# Fitting a minibinder to a Roadblock/LAMTOR2 domain

A methionine juts from a helix of our target, a Roadblock/LAMTOR2 domain-containing protein from Pseudomonadaceae. Its flexible, greasy side chain sits in a hydrophobic patch with charged residues at either end. Our 63-residue minibinder lays its first helix along this surface.

Target sequence: MTQLSAANPELFQHLQKQAQAELDELMNSLSGLSAGVIATSDGFEVAARARAGVEVSKLAAMACSISALGAMVGVESEIGQYQNVVVEADEGYVVIIDIPHPLYPMILNLVAARNEVLGQVLYLAKRAVSRVSKAS

Starting binder: HIMTNKAKRKNAKIIVYLRRFIAANERWLQLEEEDGDGSEALIEFLKALIAALKEALAEHEAQ

Predicted structure:
């Protein structure tokens, strides 16, 4: 149980349910997604869904570490507000997207196979992030 | 002057992100330590990284 869930358990439960619903819709819409997780900015899981054999807890922590470093690169390079990081590899993509919820800053992390088009993954993921960032 | 305020705003953003970076790596370290198959080398690396980041954070907070 995170400090956020202990301080306002009803709001946290509502946020959890909405985050899970958006993640489920992404995974249902994009068959090439093997894993997805929404985590607090400090790496604690809020929602998760993965195909068999994928461990999501470490993915959440690693994604938050990468996101923090990416945000600092953005600050140093003076290129504005951090949005996302894409790790592109020969078998697929990892997409890490900021969820700027006003009370609970979070990160969306998706693992996608090569057969998913990155632009489509980003488009649908950013739509999901927008919905989660507005949840109250 | 404006340049002084710009430097203060940049430093404040770095502090926020350094704190998140430290916290995320502490969570990652916790998960590796709780994993029965956790790599001893990775655990030692994460500890060293967290220590170095805390030194960097302290330097930024002193400005």
């Amino acid at each position: 149980m995170t400090q956020l869930s202990a301080a306002n358990p009803e709001l946290f439960q509502h946020l959890q349910k909405q985050a899970q619903a958006e993640l489920d819709e992404l995974m249902n819409s994009l068959s090439g997604l093997s894993a997805g997780v929404i985590a607090t900015s400090d790496g604690f899981e809020v929602a998760a869904r993965a195909r068999a054999g994928v461990e999501v807890s470490k993915l959440a922590a690693m994604a938050c570490s990468i996101s923090a470093l990416g945000a600092m690169v953005g600050v140093e390079s003076e290129i504005g507000q951090y949005q996302n990081v894409v790790v592109e590899a020969d078998e697929g993509y990892v997409v890490i997207i900021d969820i700027p919820h006003p009370l609970y800053p979070m990160i969306l992390n998706l693992v996608a196979a090569r057969n998913e088009v990155l632009g489509q993954v980003l488009y649908l993921a950013k739509r999901a992030v927008s919905r989660v960032s507005k949840a109250s | 002057h404006i340049m002084t305020n710009k430097a203060k705003r940049k430093n404040a953003k770095i502090i926020v992100y350094l704190r998140r970076f430290i916290a995320a790596n502490e969570r990652w370290l916790q998960l590796e330590e709780e994993d029965g198959d956790g790599s001893e080398a990775l655990i030692e690396f994460l500890k060293a990284l967290i220590a170095a980041l805390k030194e960097a954070l302290a330097e930024h907070e002193a400005q």

Every structure here comes from a model, and every binding outcome is computed from those structures rather than measured. Each design is built on the best one so far, the template, and compared with it. Changes are always in the binder.

## E32F

Binder E32, near the end of helix 1, forms a salt bridge with target K58. For the E32F variant, binding is predicted to be far worse. The model finds no reliable placement for the binder. Phenylalanine cannot pair with lysine's charge as glutamate does, and its bulk probably suits this polar spot poorly. E32 stays.

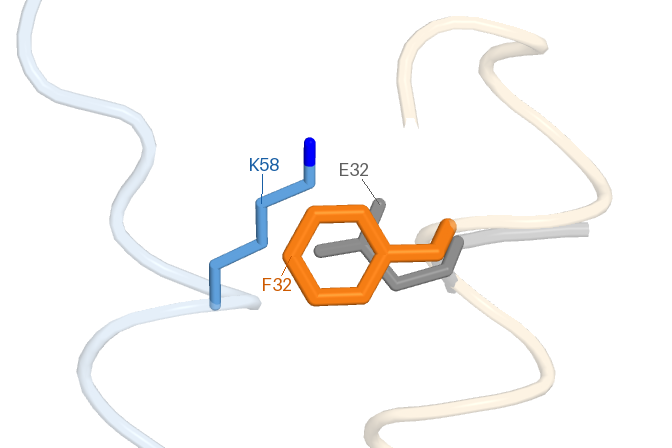
E32F, with the old side chain in gray, the new one in orange and target K58 in blue. Only one of the repeated predictions is pictured each time, with dashes for its possible hydrogen bonds; some don't hold up in repeat predictions, and the text doesn't count them.

## W28F

One turn back, binder W28 rests against target A61 and M62. W28F is expected to weaken binding. Phenylalanine reaches the same residues, but binder E32 loses its packing against target K58. The smaller ring may seat this end of the helix less snugly, and the template keeps tryptophan.

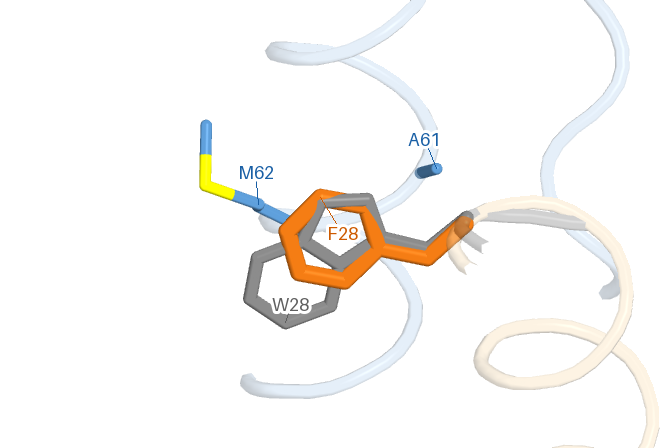
W28F beside target A61 and M62.

## L31R

Binder L31 lies against target S57 and K58. Following L31R, the target is predicted to be bound far less well than by the template. No trustworthy arrangement emerges, plausibly because arginine brings a positive charge right up to the target's lysine. The change is dropped.

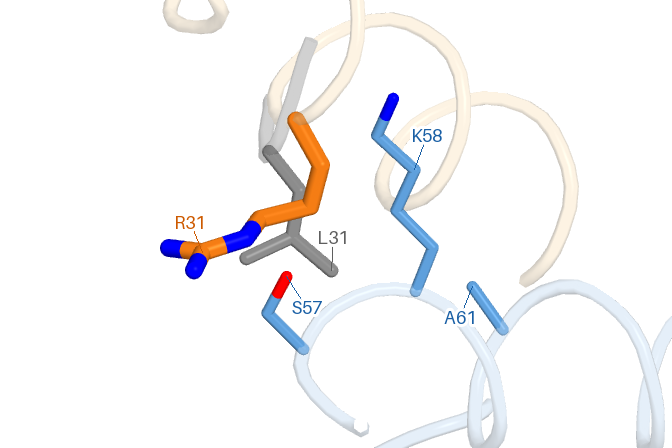
L31R with target S57, K58 and A61.

## K10M

Toward the other end of helix 1, binder K10 touches target V75 and makes a salt bridge with target E76. K10M is expected to weaken the complex. Methionine holds on to V75 but loses E76, suggesting that lysine's charged tip matters as well as its hydrocarbon stem. K10 stays.

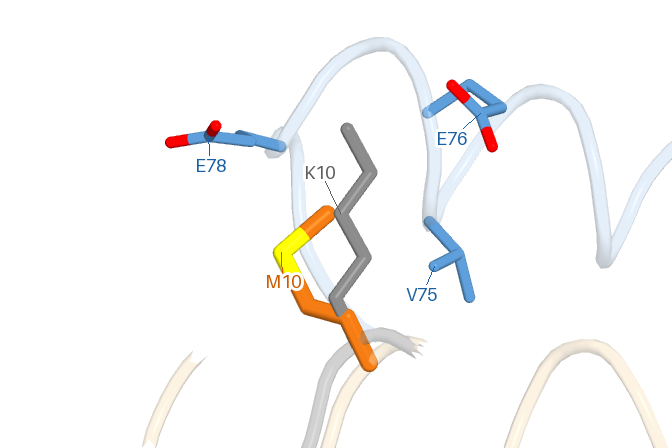
K10M near target V75, E76 and E78.

## I14E+R20T+F21Y+E32Q

In the template, I14 touches target M72 and V75, R20 meets target S41, F21 nestles among target S65, A68, L69 and M72, and E32 pairs with target K58. Incorporating I14E+R20T+F21Y+E32Q sharply reduces predicted affinity. The binder's position becomes uncertain. A charge on the hydrophobic patch and a neutralized salt bridge are both plausible causes, but this design cannot separate the changes. The set is discarded.

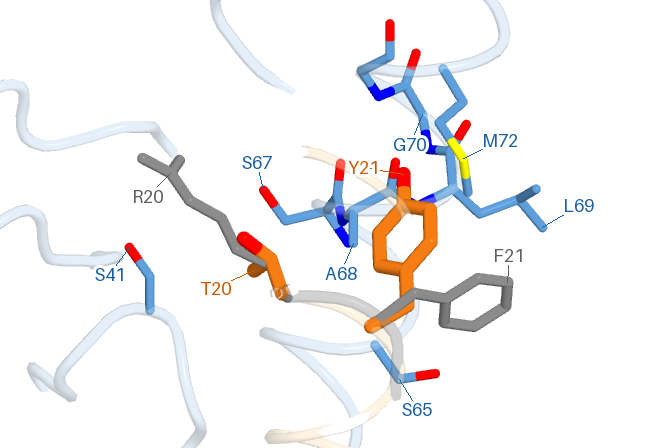
F21Y and R20T, with the variant overlaid on the template's pose, near target residues including S41, S65, A68, L69 and M72.

## I14M

Binder I14 sits on the hydrophobic surface of target M72 and V75. For the I14M variant, the modelled interface binds better. Methionine has the same partners, so the contacts alone don't explain the gain. Its unbranched, flexible chain may simply mold to them more closely. This becomes the template.

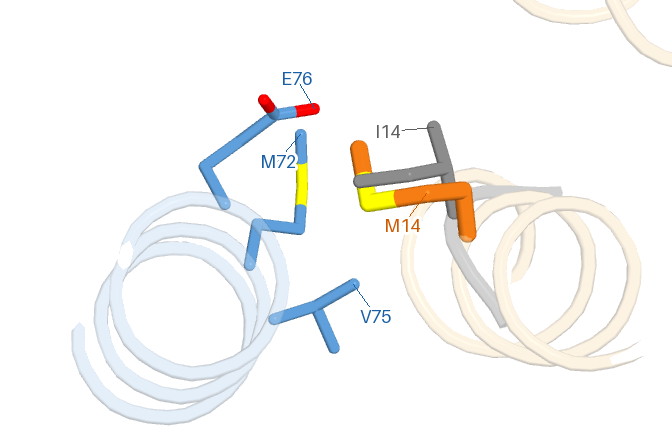
I14M with target M72, V75 and E76.

## R27Y

In the new template, binder R27 stretches across target loop residues G43 and F44 and touches target A61. R27Y is expected to weaken binding. Tyrosine retains only G43, probably because a rigid ring cannot follow the surface as arginine's long chain does. R27 stays.

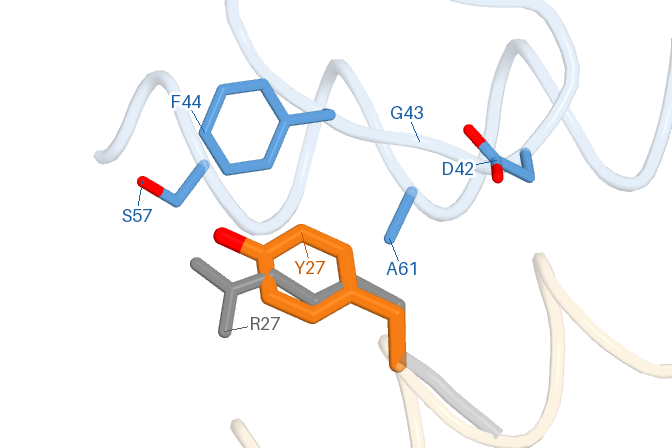
R27Y among target D42, G43, F44, S57 and A61.

## T4S+M14I+N25D+W28Q

Binder T4 lies in a loop with no lasting target contact. M14 touches target M72 and V75, N25 hydrogen-bonds to target S65, and W28 leans on target M62. Following T4S+M14I+N25D+W28Q, the target is predicted to be held far more weakly than by the template. The model cannot settle on a binding position. Undoing I14M, placing a charge by the serine and removing an aromatic ring could all contribute. None is carried forward.

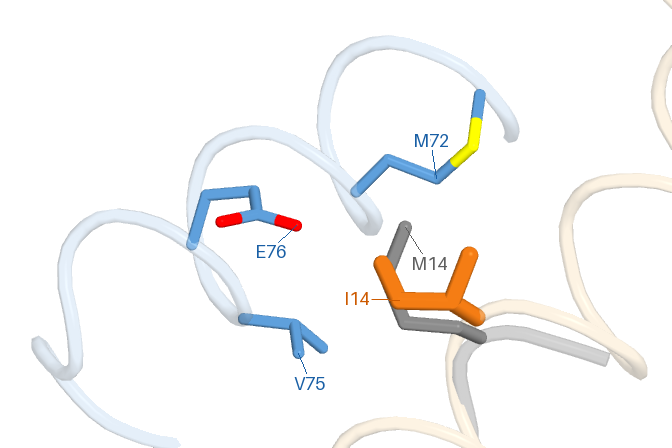
M14I beside target M72, V75 and E76.

## I2P

Binder I2, in the opening loop, makes no consistent contact with the target. I2P is expected to leave the complex about as stable as before. Proline doesn't engage the target either, so stiffening this tail probably matters little. The template keeps I2.

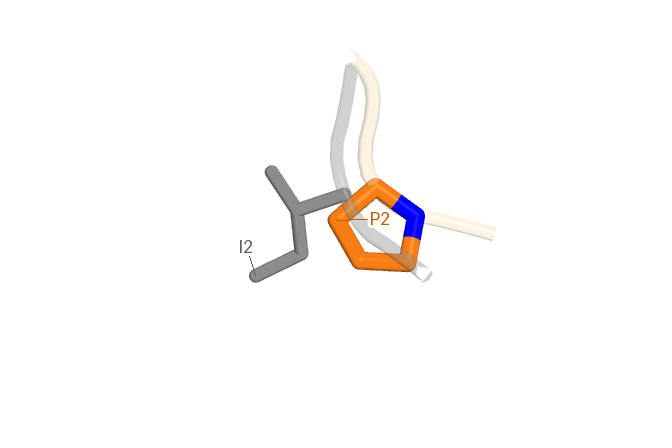
I2P, with no target residue near enough to draw.

## K10N+F21M+W28L+E32V

Binder K10 and E32 form salt bridges with target E76 and K58, respectively. Between them, F21 meets target S65, A68, L69 and M72, and W28 meets target M62. Incorporating K10N+F21M+W28L+E32V reduces predicted affinity.

N10 keeps only target V75, M21 loses target S65, and V32 merely grazes target K58. Some contacts appear: L28 reaches target K58 and A61 as well as M62, and binder M14 now touches target E76. These apparently don't make up for the lost charge pairs and rings, though no single change can be blamed. The template stands.

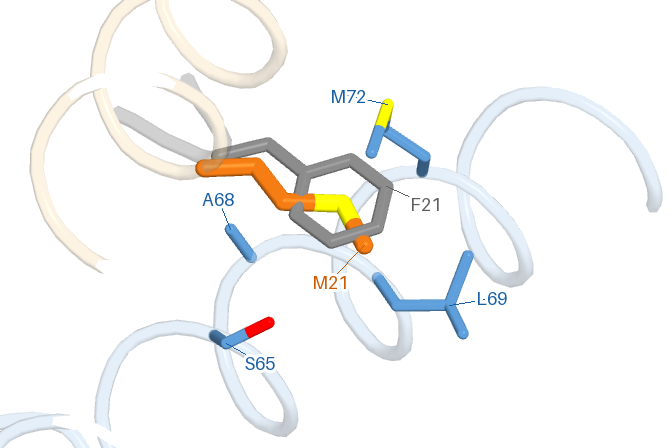
F21M with target S65, A68, L69 and M72.

## L53A

Binder L53 belongs to helix 2 and has no regular partner on the target. For the L53A variant, computed binding is better. Alanine has no such partner either, so the contacts offer no explanation. One possibility is that a smaller side chain adjusts how the binder's helices sit together. L53A joins the template.

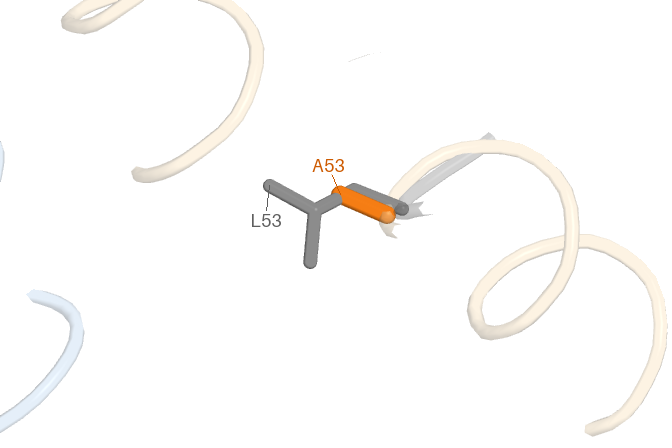
L53A, with no target residue within drawing distance.

## A24K

Binder A24, in the middle of the interface, tucks against target C64 and S65. A24K is expected to weaken binding greatly. The model yields no dependable bound structure, likely because a long, charged side chain cannot fit where a methyl group sat. A24 stays.

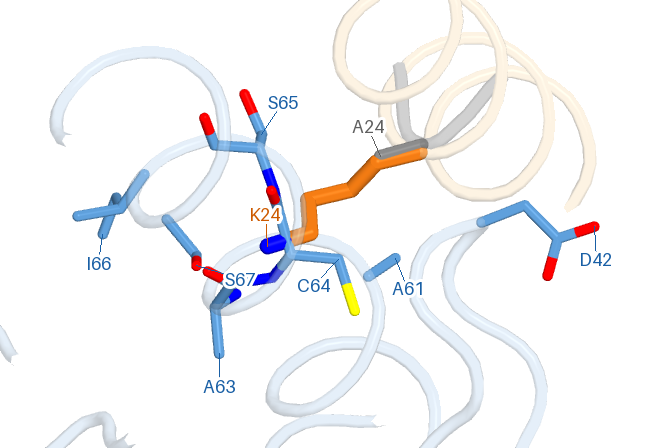
A24K, overlaid on the template's pose, with target residues including D42, A61, C64 and S65.

## N5P+F21Y+E26Q+A51E

Binder F21 contacts target S65, A68, L69 and M72, while N5 and E26 in helix 1 and A51 in helix 2 have no persistent target contacts. Following N5P+F21Y+E26Q+A51E, the target is predicted to be bound better than by the template.

Y21 keeps the ring's partners, and the other new residues remain off the interface. Tyrosine may refine the fit, or proline may favor the start of the helix, but the credit belongs to the group. The result also shows that F21Y, seen earlier in a discarded set, can be accommodated. All four changes enter the template.

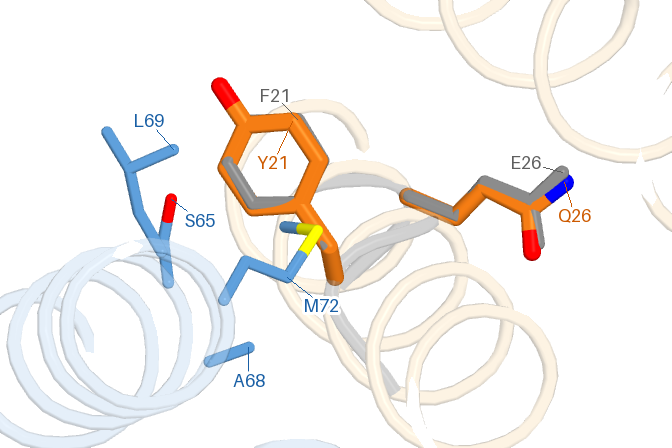
F21Y and E26Q, shown with target S65, A68, L69 and M72.

## A24V

Binder A24 still fits against target C64 and S65. A24V is expected to weaken the complex substantially. Valine keeps both partners and adds target D42, but its neighbors lose out: binder R20, A23 and R27 part from target P105, D42 and A61, respectively. Binder D35 also ends up near the like-charged target E55.

A new salt bridge from binder K10 to target E78 and a contact from binder W28 to target S65 don't compensate. Even this modest extra bulk seems to shift the helix out of its seat, and the template keeps alanine.

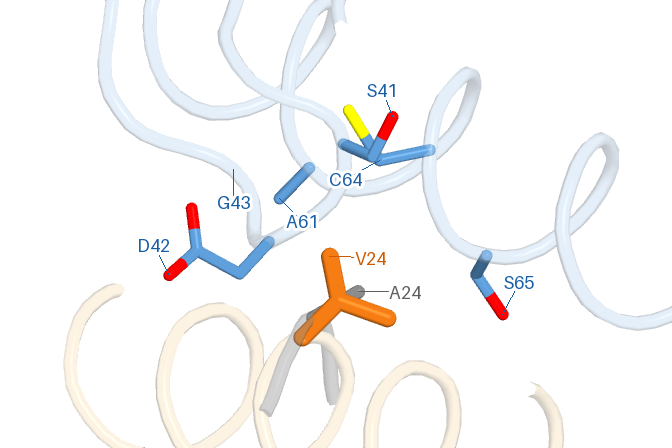
A24V among target S41, D42, G43, A61, C64 and S65.

## K6H

Early in helix 1, binder K6 forms a salt bridge with target loop residue E78. Incorporating K6H leaves predicted affinity about the same. Histidine hydrogen-bonds to that glutamate instead, which may be an adequate substitute at the rim of the site. The template retains K6.

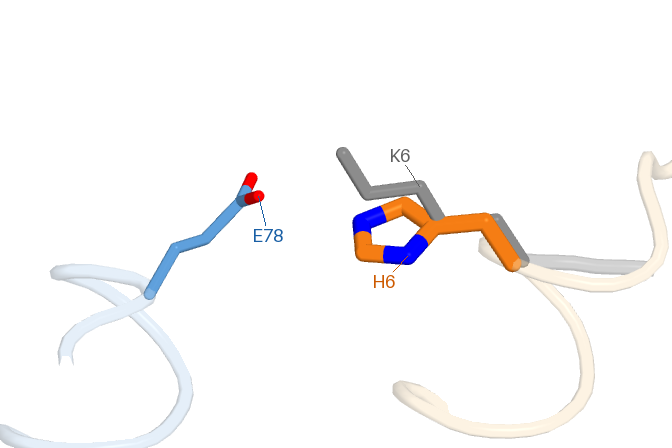
K6H next to target E78.

## N25S

Binder N25 makes a hydrogen bond with target S65. For the N25S variant, the interface is predicted to bind worse. Serine still hydrogen-bonds to S65, now with a backbone bond too, and binder A24 gains contact with target D42. The contacts don't account for the decline, though the shorter side chain might demand a less comfortable approach. N25 stays.

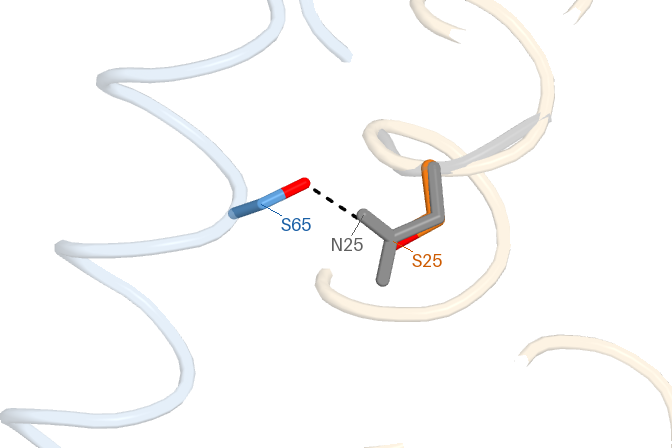
N25S beside target S65.

## The final design

The best design carries N5P+I14M+F21Y+E26Q+A51E+L53A. It is predicted to bind far better than the starting binder, and its interface is modelled with confidence.

Final sequence: HIMTPKAKRKNAKMIVYLRRYIAANQRWLQLEEEDGDGSEALIEFLKALIEAAKEALAEHEAQ

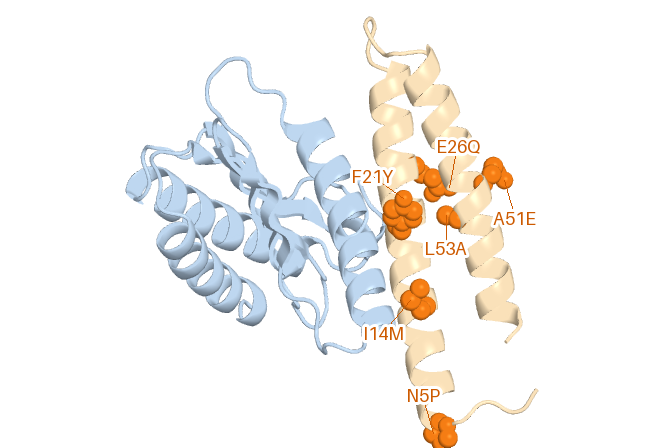
The whole final complex, with the target in pale blue, the binder in pale orange and side chains that differ from the start as orange spheres.

## What this target wants

The predictions favor a helix that covers the target's hydrophobic patch around M72 and V75. On the binder, that means flexible methionine over isoleucine at 14 and an aromatic ring at 21, alongside Y17 and L18, which were never varied. Farther along, they favor tiny alanine at 24, asparagine at 25 to hydrogen-bond with target S65, long arginine at 27 by target F44, tryptophan at 28 against target M62, and leucine at 31.

Complementary charges frame this core. Binder K10 pairs with target E76, binder E32 and D35 pair with target K58, and either lysine or histidine at 6 serves target E78. Positions off the interface can matter too, as the preference for alanine at 53 shows.

The predictions argue most strongly against adding bulk at 24, placing a positive charge at 31 or trading the acid at 32 for a greasy ring. They also disfavor removing the charge at 10, shrinking the side chains at 25 or 28, and putting a rigid ring at 27.